Engineer: The target is a nucleoside 2-deoxyribosyltransferase from Hyphomicrobiales, possibly one domain of it: MSLKLYLAGPEVFLADAREVLDAKAAMTRAYGFEPICPGDISIEPAPTLHAFGLKISAVDEDMMNRADGVIANLTPFRGIAADPGTAFELGYMCAQGKLVAAYTNITDNHYARTAGFYQGKVTLGPDQRKRGPDGLSLEDFDMIENLMLHGGVERRGGPIFTHQAQADQLYSDLTAFELCLKALSAKLPTVV

The starting design is a 93-residue minibinder: LDLSSYSDEQFRRYLYYVAVLYYRVARESKNPEDKKEGRRYARYFSKTADSLTPSSRAVAEEIIQSLYDSASSAGDDDGDGYVTRSEFLRFRR

Predicted structure:
Amino acid sequence: MSLKLYLAGPEVFLADAREVLDAKAAMTRAYGFEPICPGDISIEPAPTLHAFGLKISAVDEDMMNRADGVIANLTPFRGIAADPGTAFELGYMCAQGKLVAAYTNITDNHYARTAGFYQGKVTLGPDQRKRGPDGLSLEDFDMIENLMLHGGVERRGGPIFTHQAQADQLYSDLTAFELCLKALSAKLPTVV
Amino acid sequence: LDLSSYSDEQFRRYLYYVAVLYYRVARESKNPEDKKEGRRYARYFSKTADSLTPSSRAVAEEIIQSLYDSASSAGDDDGDGYVTRSEFLRFRR
């Protein structure tokens, strides 16, 4: 009966991943959804690490196929960009026409983070594009992430929230995640 | 705090909400014993919600009322103020 939400994000990489994911799952249920969490399914060993990685990939796609939507934690991970696994999962669900929502736990938008990567050393090139010292251009569309991710959610009417988490809770702060759940819950028709 | 008026489904969702409050205590508290107790309550409320029965609901209602009353007793931000009375009341459907 409850819609199933795939909980995409870099939380699986945290030292305290289980506790954070359990909290996200409990909150998801508090809002009347059923959570589908990456890492919840026990996966049989494989002969090689490579083969095991392929099994995980297949299991995660099966989870997404069973889900009715996704909430994607786009908080920058190991750099200025969202976790690439999370970005793939968001795109996968967008293509399937399912419910989509995203959030980030940092208020700096995509341009601000890219400019920060260059320590502010951004100049306007002769082609009227902003560029770092390496000659690479910067996108400046007032978006929380790459335009494919932000636009993928927004163009489908999905909610997008930002929150500035404290540094020691960058991936575990659930304020914006809860806003995603509230927004998705408000979109549901009244059911008996 | 009027928990008896909740349907079983509303109360199940409330249990998960209270579990979230105690997962936050486990994550944010600086005191190791409070972190441990927060995890214990969070897991208890989550498991109770997973398999709710009339008897387990009655027990959980009493425990939540006691936690709420104790929070009210420490309403001056003392001692057990990790979950406030207002937070027990903030759940919405």

Where do they meet?

Analyst: The site is mostly helical, centred on the target's stretch from Glu19 to Tyr31, where Ala23, Ala26 and Ala30 lie among charged residues. The binder's first helix supplies most of the starting contacts. All structures and binding effects here come from computation, not experiment. Each step makes one replacement in the template, the best binder so far.

Engineer: What does p.Val20Ala do?

Analyst: The binder's Val20, in helix 1, rests against the target's Ala26 and Met27. Predicted affinity rises, and this variant becomes the template. Alanine keeps the Met27 contact, while the binder's Arg27 gains a hydrogen bond to the target's Ser172 backbone and touches Leu174. A smaller side chain probably lets the helix settle closer.

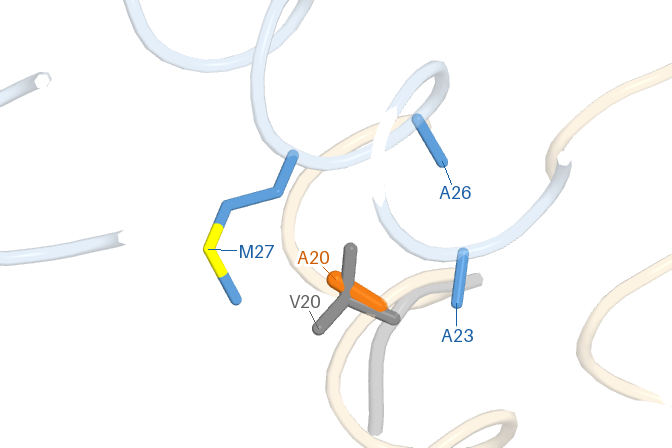
The binder's p.Val20Ala, with the old side chain gray, the new one orange, and target Ala23, Ala26 and Met27 blue. The close-ups each come from a single predicted structure, whose polar contacts are dashed; the text goes by what most predictions agree on, which may be fewer bonds.

Engineer: And p.Tyr23Phe, in the same helix?

Analyst: Tyr23 lies across the target's Glu19, Asp22, Ala23 and Ala26. The modelled interaction gets much weaker. Phenylalanine keeps only Asp22 and Ala23, suggesting that the hydroxyl suits this partly acidic patch better than a bare ring.

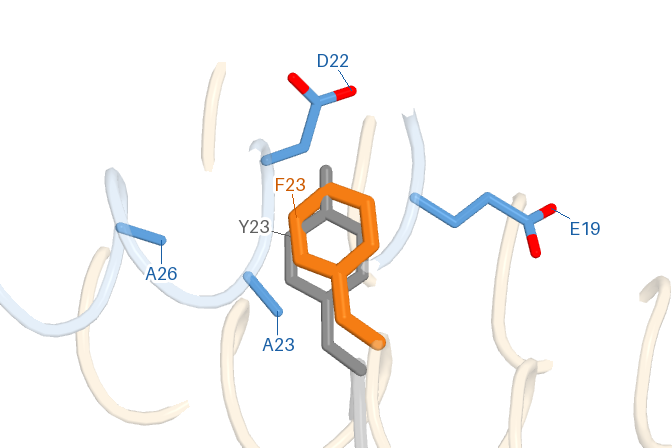
p.Tyr23Phe beside target Glu19, Asp22, Ala23 and Ala26.

Engineer: What about p.Tyr82Arg?

Analyst: Tyr82 sits in a binder loop, with no consistent target contact. Predicted affinity is higher, so the replacement joins the template. Arginine makes no steady contact either, but the binder's Glu9 and Arg13 now reach the target's Val191, and its Glu28 meets Gln169. Any effect is presumably indirect.

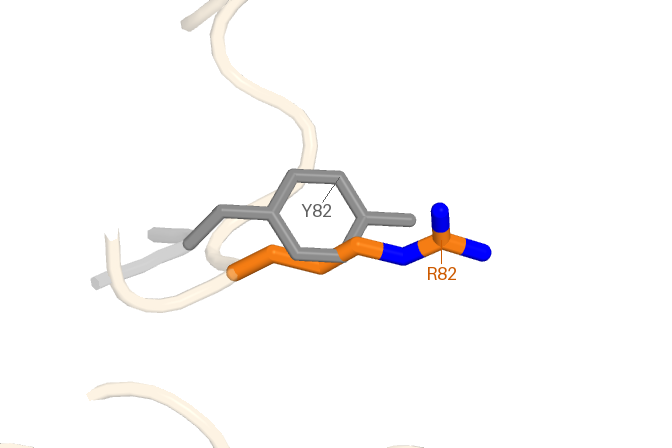
p.Tyr82Arg, with no target residue near enough to draw.

Engineer: How does p.Lys30Leu fare?

Analyst: The binder's loop residue Lys30 forms a salt bridge with the target's Asp168. With leucine, predicted affinity falls. The new side chain finds no lasting partner, and the lost charge pairing is the likely cost.

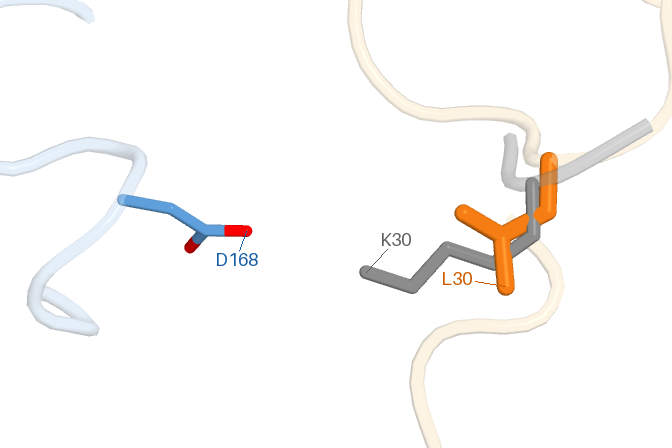
p.Lys30Leu near target Asp168.

Engineer: Suppose the replacement is p.Tyr23Trp.

Analyst: In this template, Tyr23 touches the target's Glu19, Asp22 and Ala23. Predicted affinity drops sharply. Tryptophan touches the same residues, so the contacts don't explain it; the bulkier ring may fit less well than tyrosine's hydroxyl-tipped one.

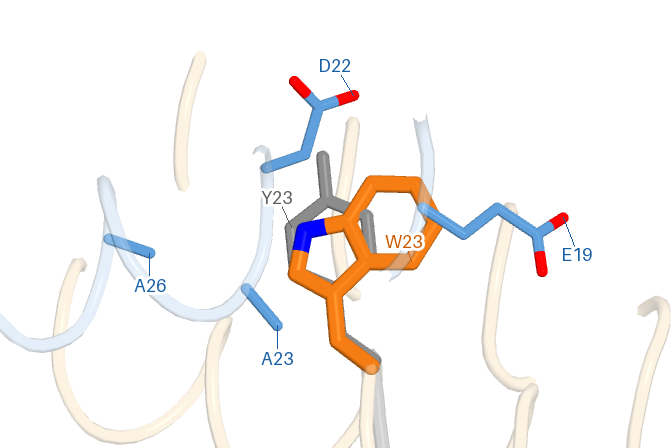
p.Tyr23Trp with target Glu19, Asp22, Ala23 and Ala26.

Engineer: What happens with p.Arg39Trp?

Analyst: From helix 2, Arg39 lies against the target's Glu19 and forms a salt bridge with it. The modelled interaction becomes far weaker. Tryptophan still touches Glu19 but cannot pair with its charge, which probably accounts for much of the loss. The binder's Tyr16 and Tyr23 also give up contacts.

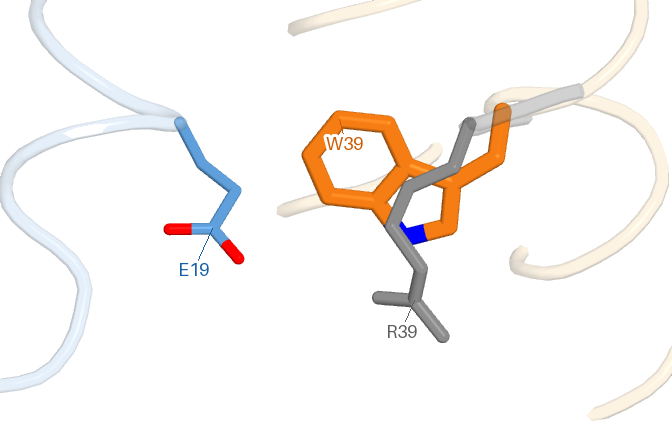
p.Arg39Trp beside target Glu19.

Engineer: And p.Tyr16Val?

Analyst: Tyr16, in helix 1, covers the target's Ala26, Arg29 and Ala30. Predicted affinity is far lower, and the variant has no reliably predicted binding position. Short, branched valine probably cannot span the surface that the ring covers.

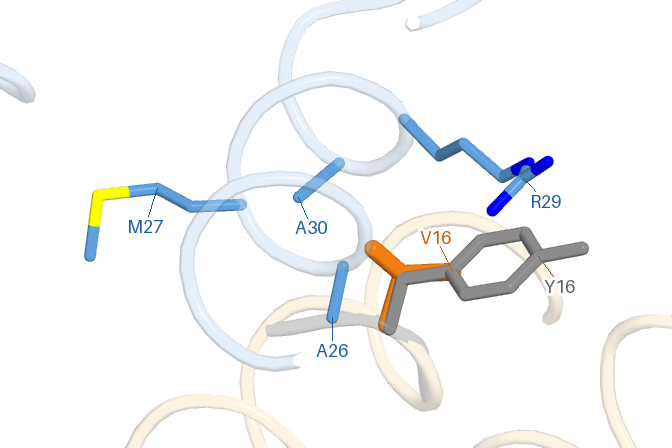
p.Tyr16Val overlaid on the template's pose, with target Ala26, Met27, Arg29 and Ala30.

Engineer: What does p.Tyr23Phe do now that the template carries Arg82?

Analyst: Tyr23 starts against the target's Glu19, Asp22 and Ala23. Predicted affinity falls, though less steeply than before. Phenylalanine picks up Ala26 but again loses Glu19, consistent with a role for the hydroxyl.

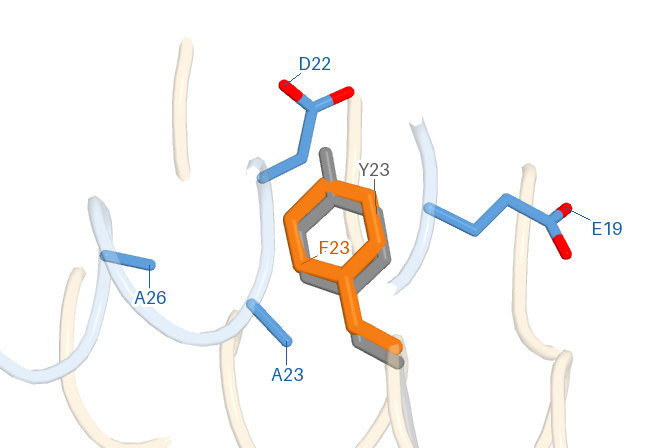
p.Tyr23Phe among target Glu19, Asp22, Ala23 and Ala26.

Engineer: How about p.Glu9Gln?

Analyst: Glu9, early in helix 1, leans on the target's Val191. The replacement makes the modelled interaction much weaker. Glutamine has no steady contact, and the binder's Arg13 also leaves Val191, although new hydrogen bonds appear elsewhere. Valine is uncharged, so the acid may matter indirectly, perhaps by positioning Arg13 one turn away.

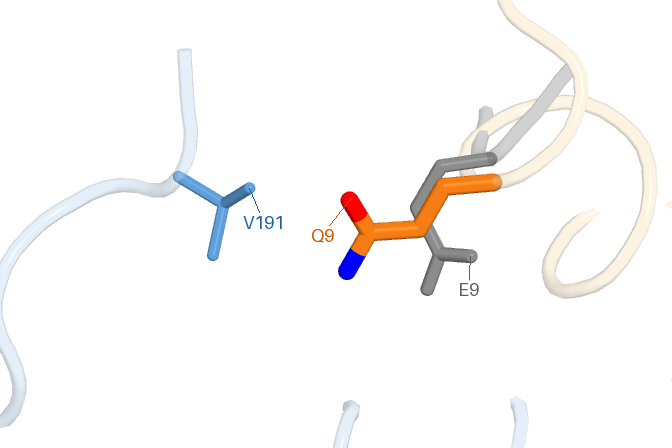
p.Glu9Gln near target Val191.

Engineer: What comes of p.Arg13Val?

Analyst: The binder's Arg13 stretches over the target's Ala30, Gly32 and Val191. Predicted affinity falls a long way, and no trustworthy placement of the binder emerges. Valine probably lacks the reach to bridge those residues.

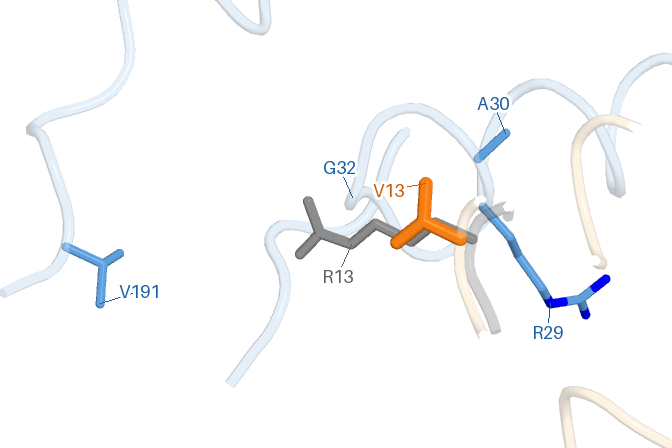
p.Arg13Val with target Arg29, Ala30, Gly32 and Val191.

Engineer: And a polar side chain there, p.Arg13Asn?

Analyst: This removes the same arginine from the target's Ala30, Gly32 and Val191. Again predicted affinity is much lower, with the docking uncertain. A polar and a nonpolar substitute both fare poorly, pointing to arginine's length, its charge or both.

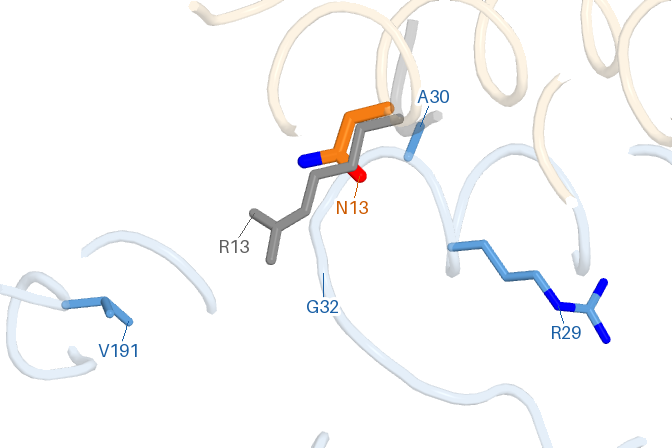
p.Arg13Asn with target Arg29, Ala30, Gly32 and Val191.

Engineer: What does p.Gln10Glu change?

Analyst: Gln10, in helix 1, only grazes the target's Val191. The modelled interaction gets considerably weaker. Glutamate makes no steady contact, the binder's Glu9 and Arg13 lose Val191, and its Phe91 loses the target's Ala30. An added negative charge beside Glu9 may disturb this end of the interface.

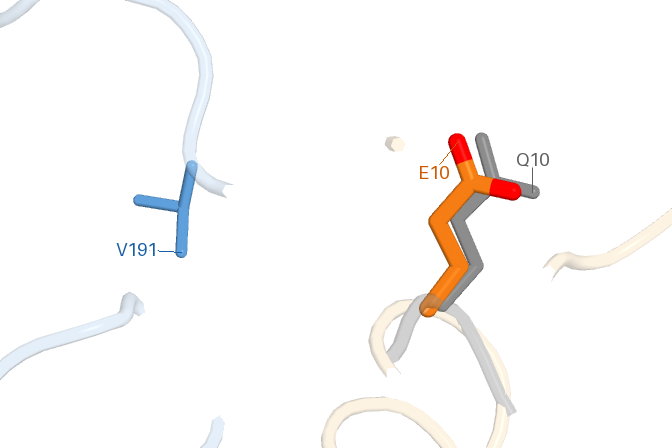
p.Gln10Glu near target Val191.

Engineer: Where does p.Tyr16Phe lead?

Analyst: Tyr16 lies over the target's Ala26, Arg29 and Ala30. Predicted affinity is lower, though the loss is smaller than with valine. Phenylalanine retains Arg29 and Ala30 but not Ala26, and the binder's Tyr23 and Arg39 lose packing against Glu19. The ring seems to do much of the work, with the hydroxyl contributing too.

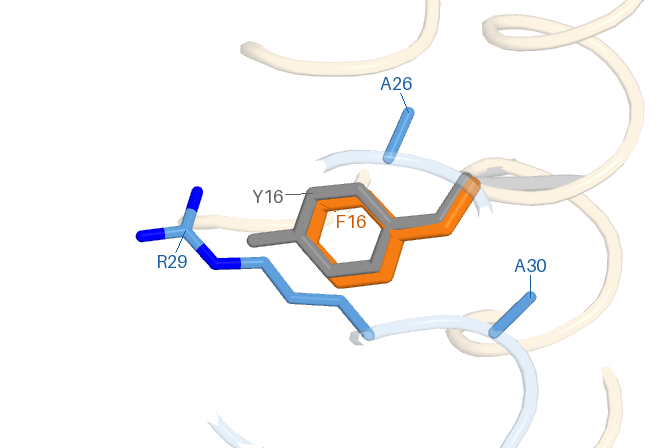
p.Tyr16Phe against target Ala26, Arg29 and Ala30.

Engineer: What about p.Arg27Ser?

Analyst: The binder's Arg27, in helix 1, touches the target's Leu174. The modelled interaction gets stronger, and serine enters the template. It hydrogen-bonds to the target's Asp16, while the binder's Tyr17 gains Met27 and its Ala20 gains Ala26. Tyr16 and Tyr23 shed some contact, so the small polar residue probably lets the helix reseat.

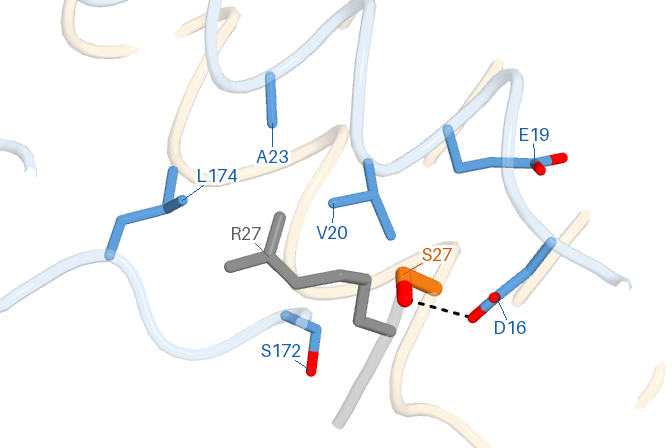
p.Arg27Ser surrounded by target Asp16, Glu19, Val20, Ala23, Ser172 and Leu174.

Engineer: And p.Phe91Leu?

Analyst: Phe91, in the binder's tail loop, sits against the target's Ala30 and Tyr31. Predicted affinity falls. Leucine holds only Tyr31, so a flat aromatic ring probably covers this patch better.

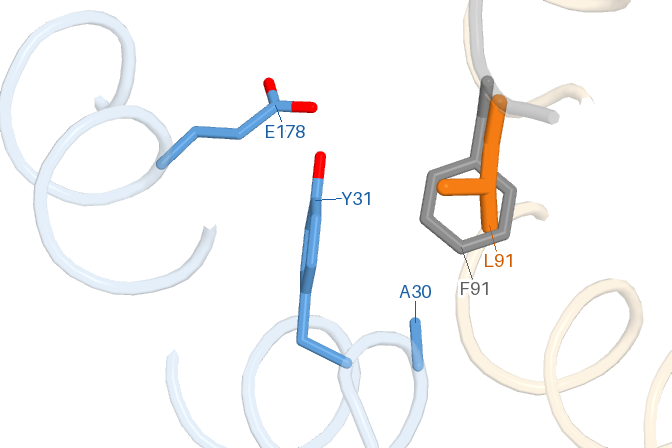
p.Phe91Leu with target Ala30, Tyr31 and Glu178.

Engineer: How does p.Phe91Gln compare with the template?

Analyst: It replaces the same ring on the target's Ala30 and Tyr31, and the modelled interaction weakens. Glutamine merely brushes both, and the binder's Arg93 loses Tyr31. This again suggests a preference for a broad nonpolar surface.

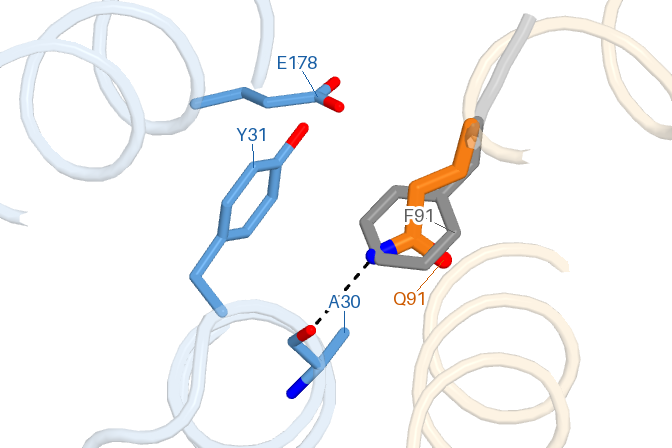
p.Phe91Gln with target Ala30, Tyr31 and Glu178.

Engineer: What does p.Ser46Asn do?

Analyst: Ser46, in helix 2, has no regular contact with the target. Predicted affinity is essentially unchanged, and the template keeps serine. Asparagine just skims the target's Ala26 and Arg29, apparently too lightly to matter.

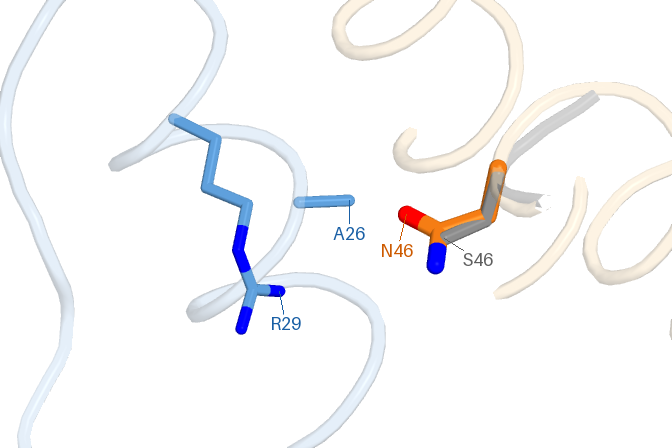
p.Ser46Asn near target Ala26 and Arg29.

Engineer: Which design comes out best overall?

Analyst: The one combining p.Val20Ala, p.Tyr82Arg and p.Arg27Ser: LDLSSYSDEQFRRYLYYVAALYYRVASESKNPEDKKEGRRYARYFSKTADSLTPSSRAVAEEIIQSLYDSASSAGDDDGDGRVTRSEFLRFRR

Its predicted affinity is far higher than the starting design's, and its interface is modelled with confidence.

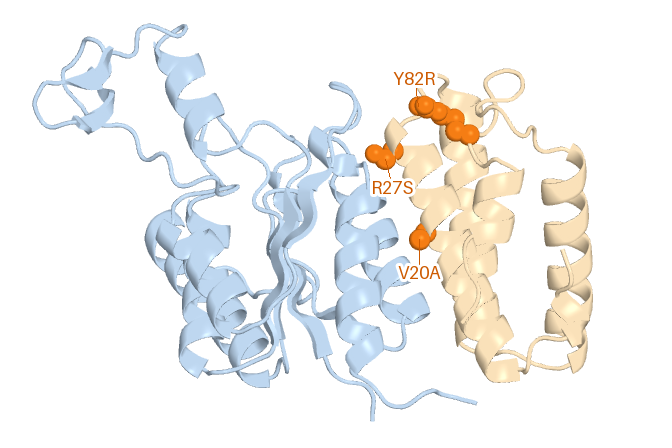
The final complex, with the target pale blue, the binder pale orange and side chains that differ from the start as orange spheres.

Engineer: So what does this target want from a binder?

Analyst: The predictions favor a helix lying along the target's alanine-rich face. On the binder, that means long Arg13 reaching Ala30 and Val191, tyrosine at 16 over Arg29 and Ala30, and tyrosine at 23 over Asp22 and Ala23. Small residues suit the other helix positions that were trimmed: alanine at 20 against Met27, and serine at 27 bonding to Asp16.

Around that helix, they favor positive charges at binder positions 39 and 30, for the target's Glu19 and Asp168, and an aromatic ring at 91 against Ala30 and Tyr31. Binder Glu9, Gln10 and Arg82 are also preferred, for less evident reasons. The binder's Glu28, Arg90 and Arg93 make polar contacts with the target's Ser172, Glu178 and Ser185, respectively, but no step tests them.

The predictions argue against shortening binder residues 13 or 16, removing either tyrosine hydroxyl, enlarging the ring at 23, giving up the ring at 91, trading the salt bridges for hydrophobic side chains, or altering the charge at 9 or 10.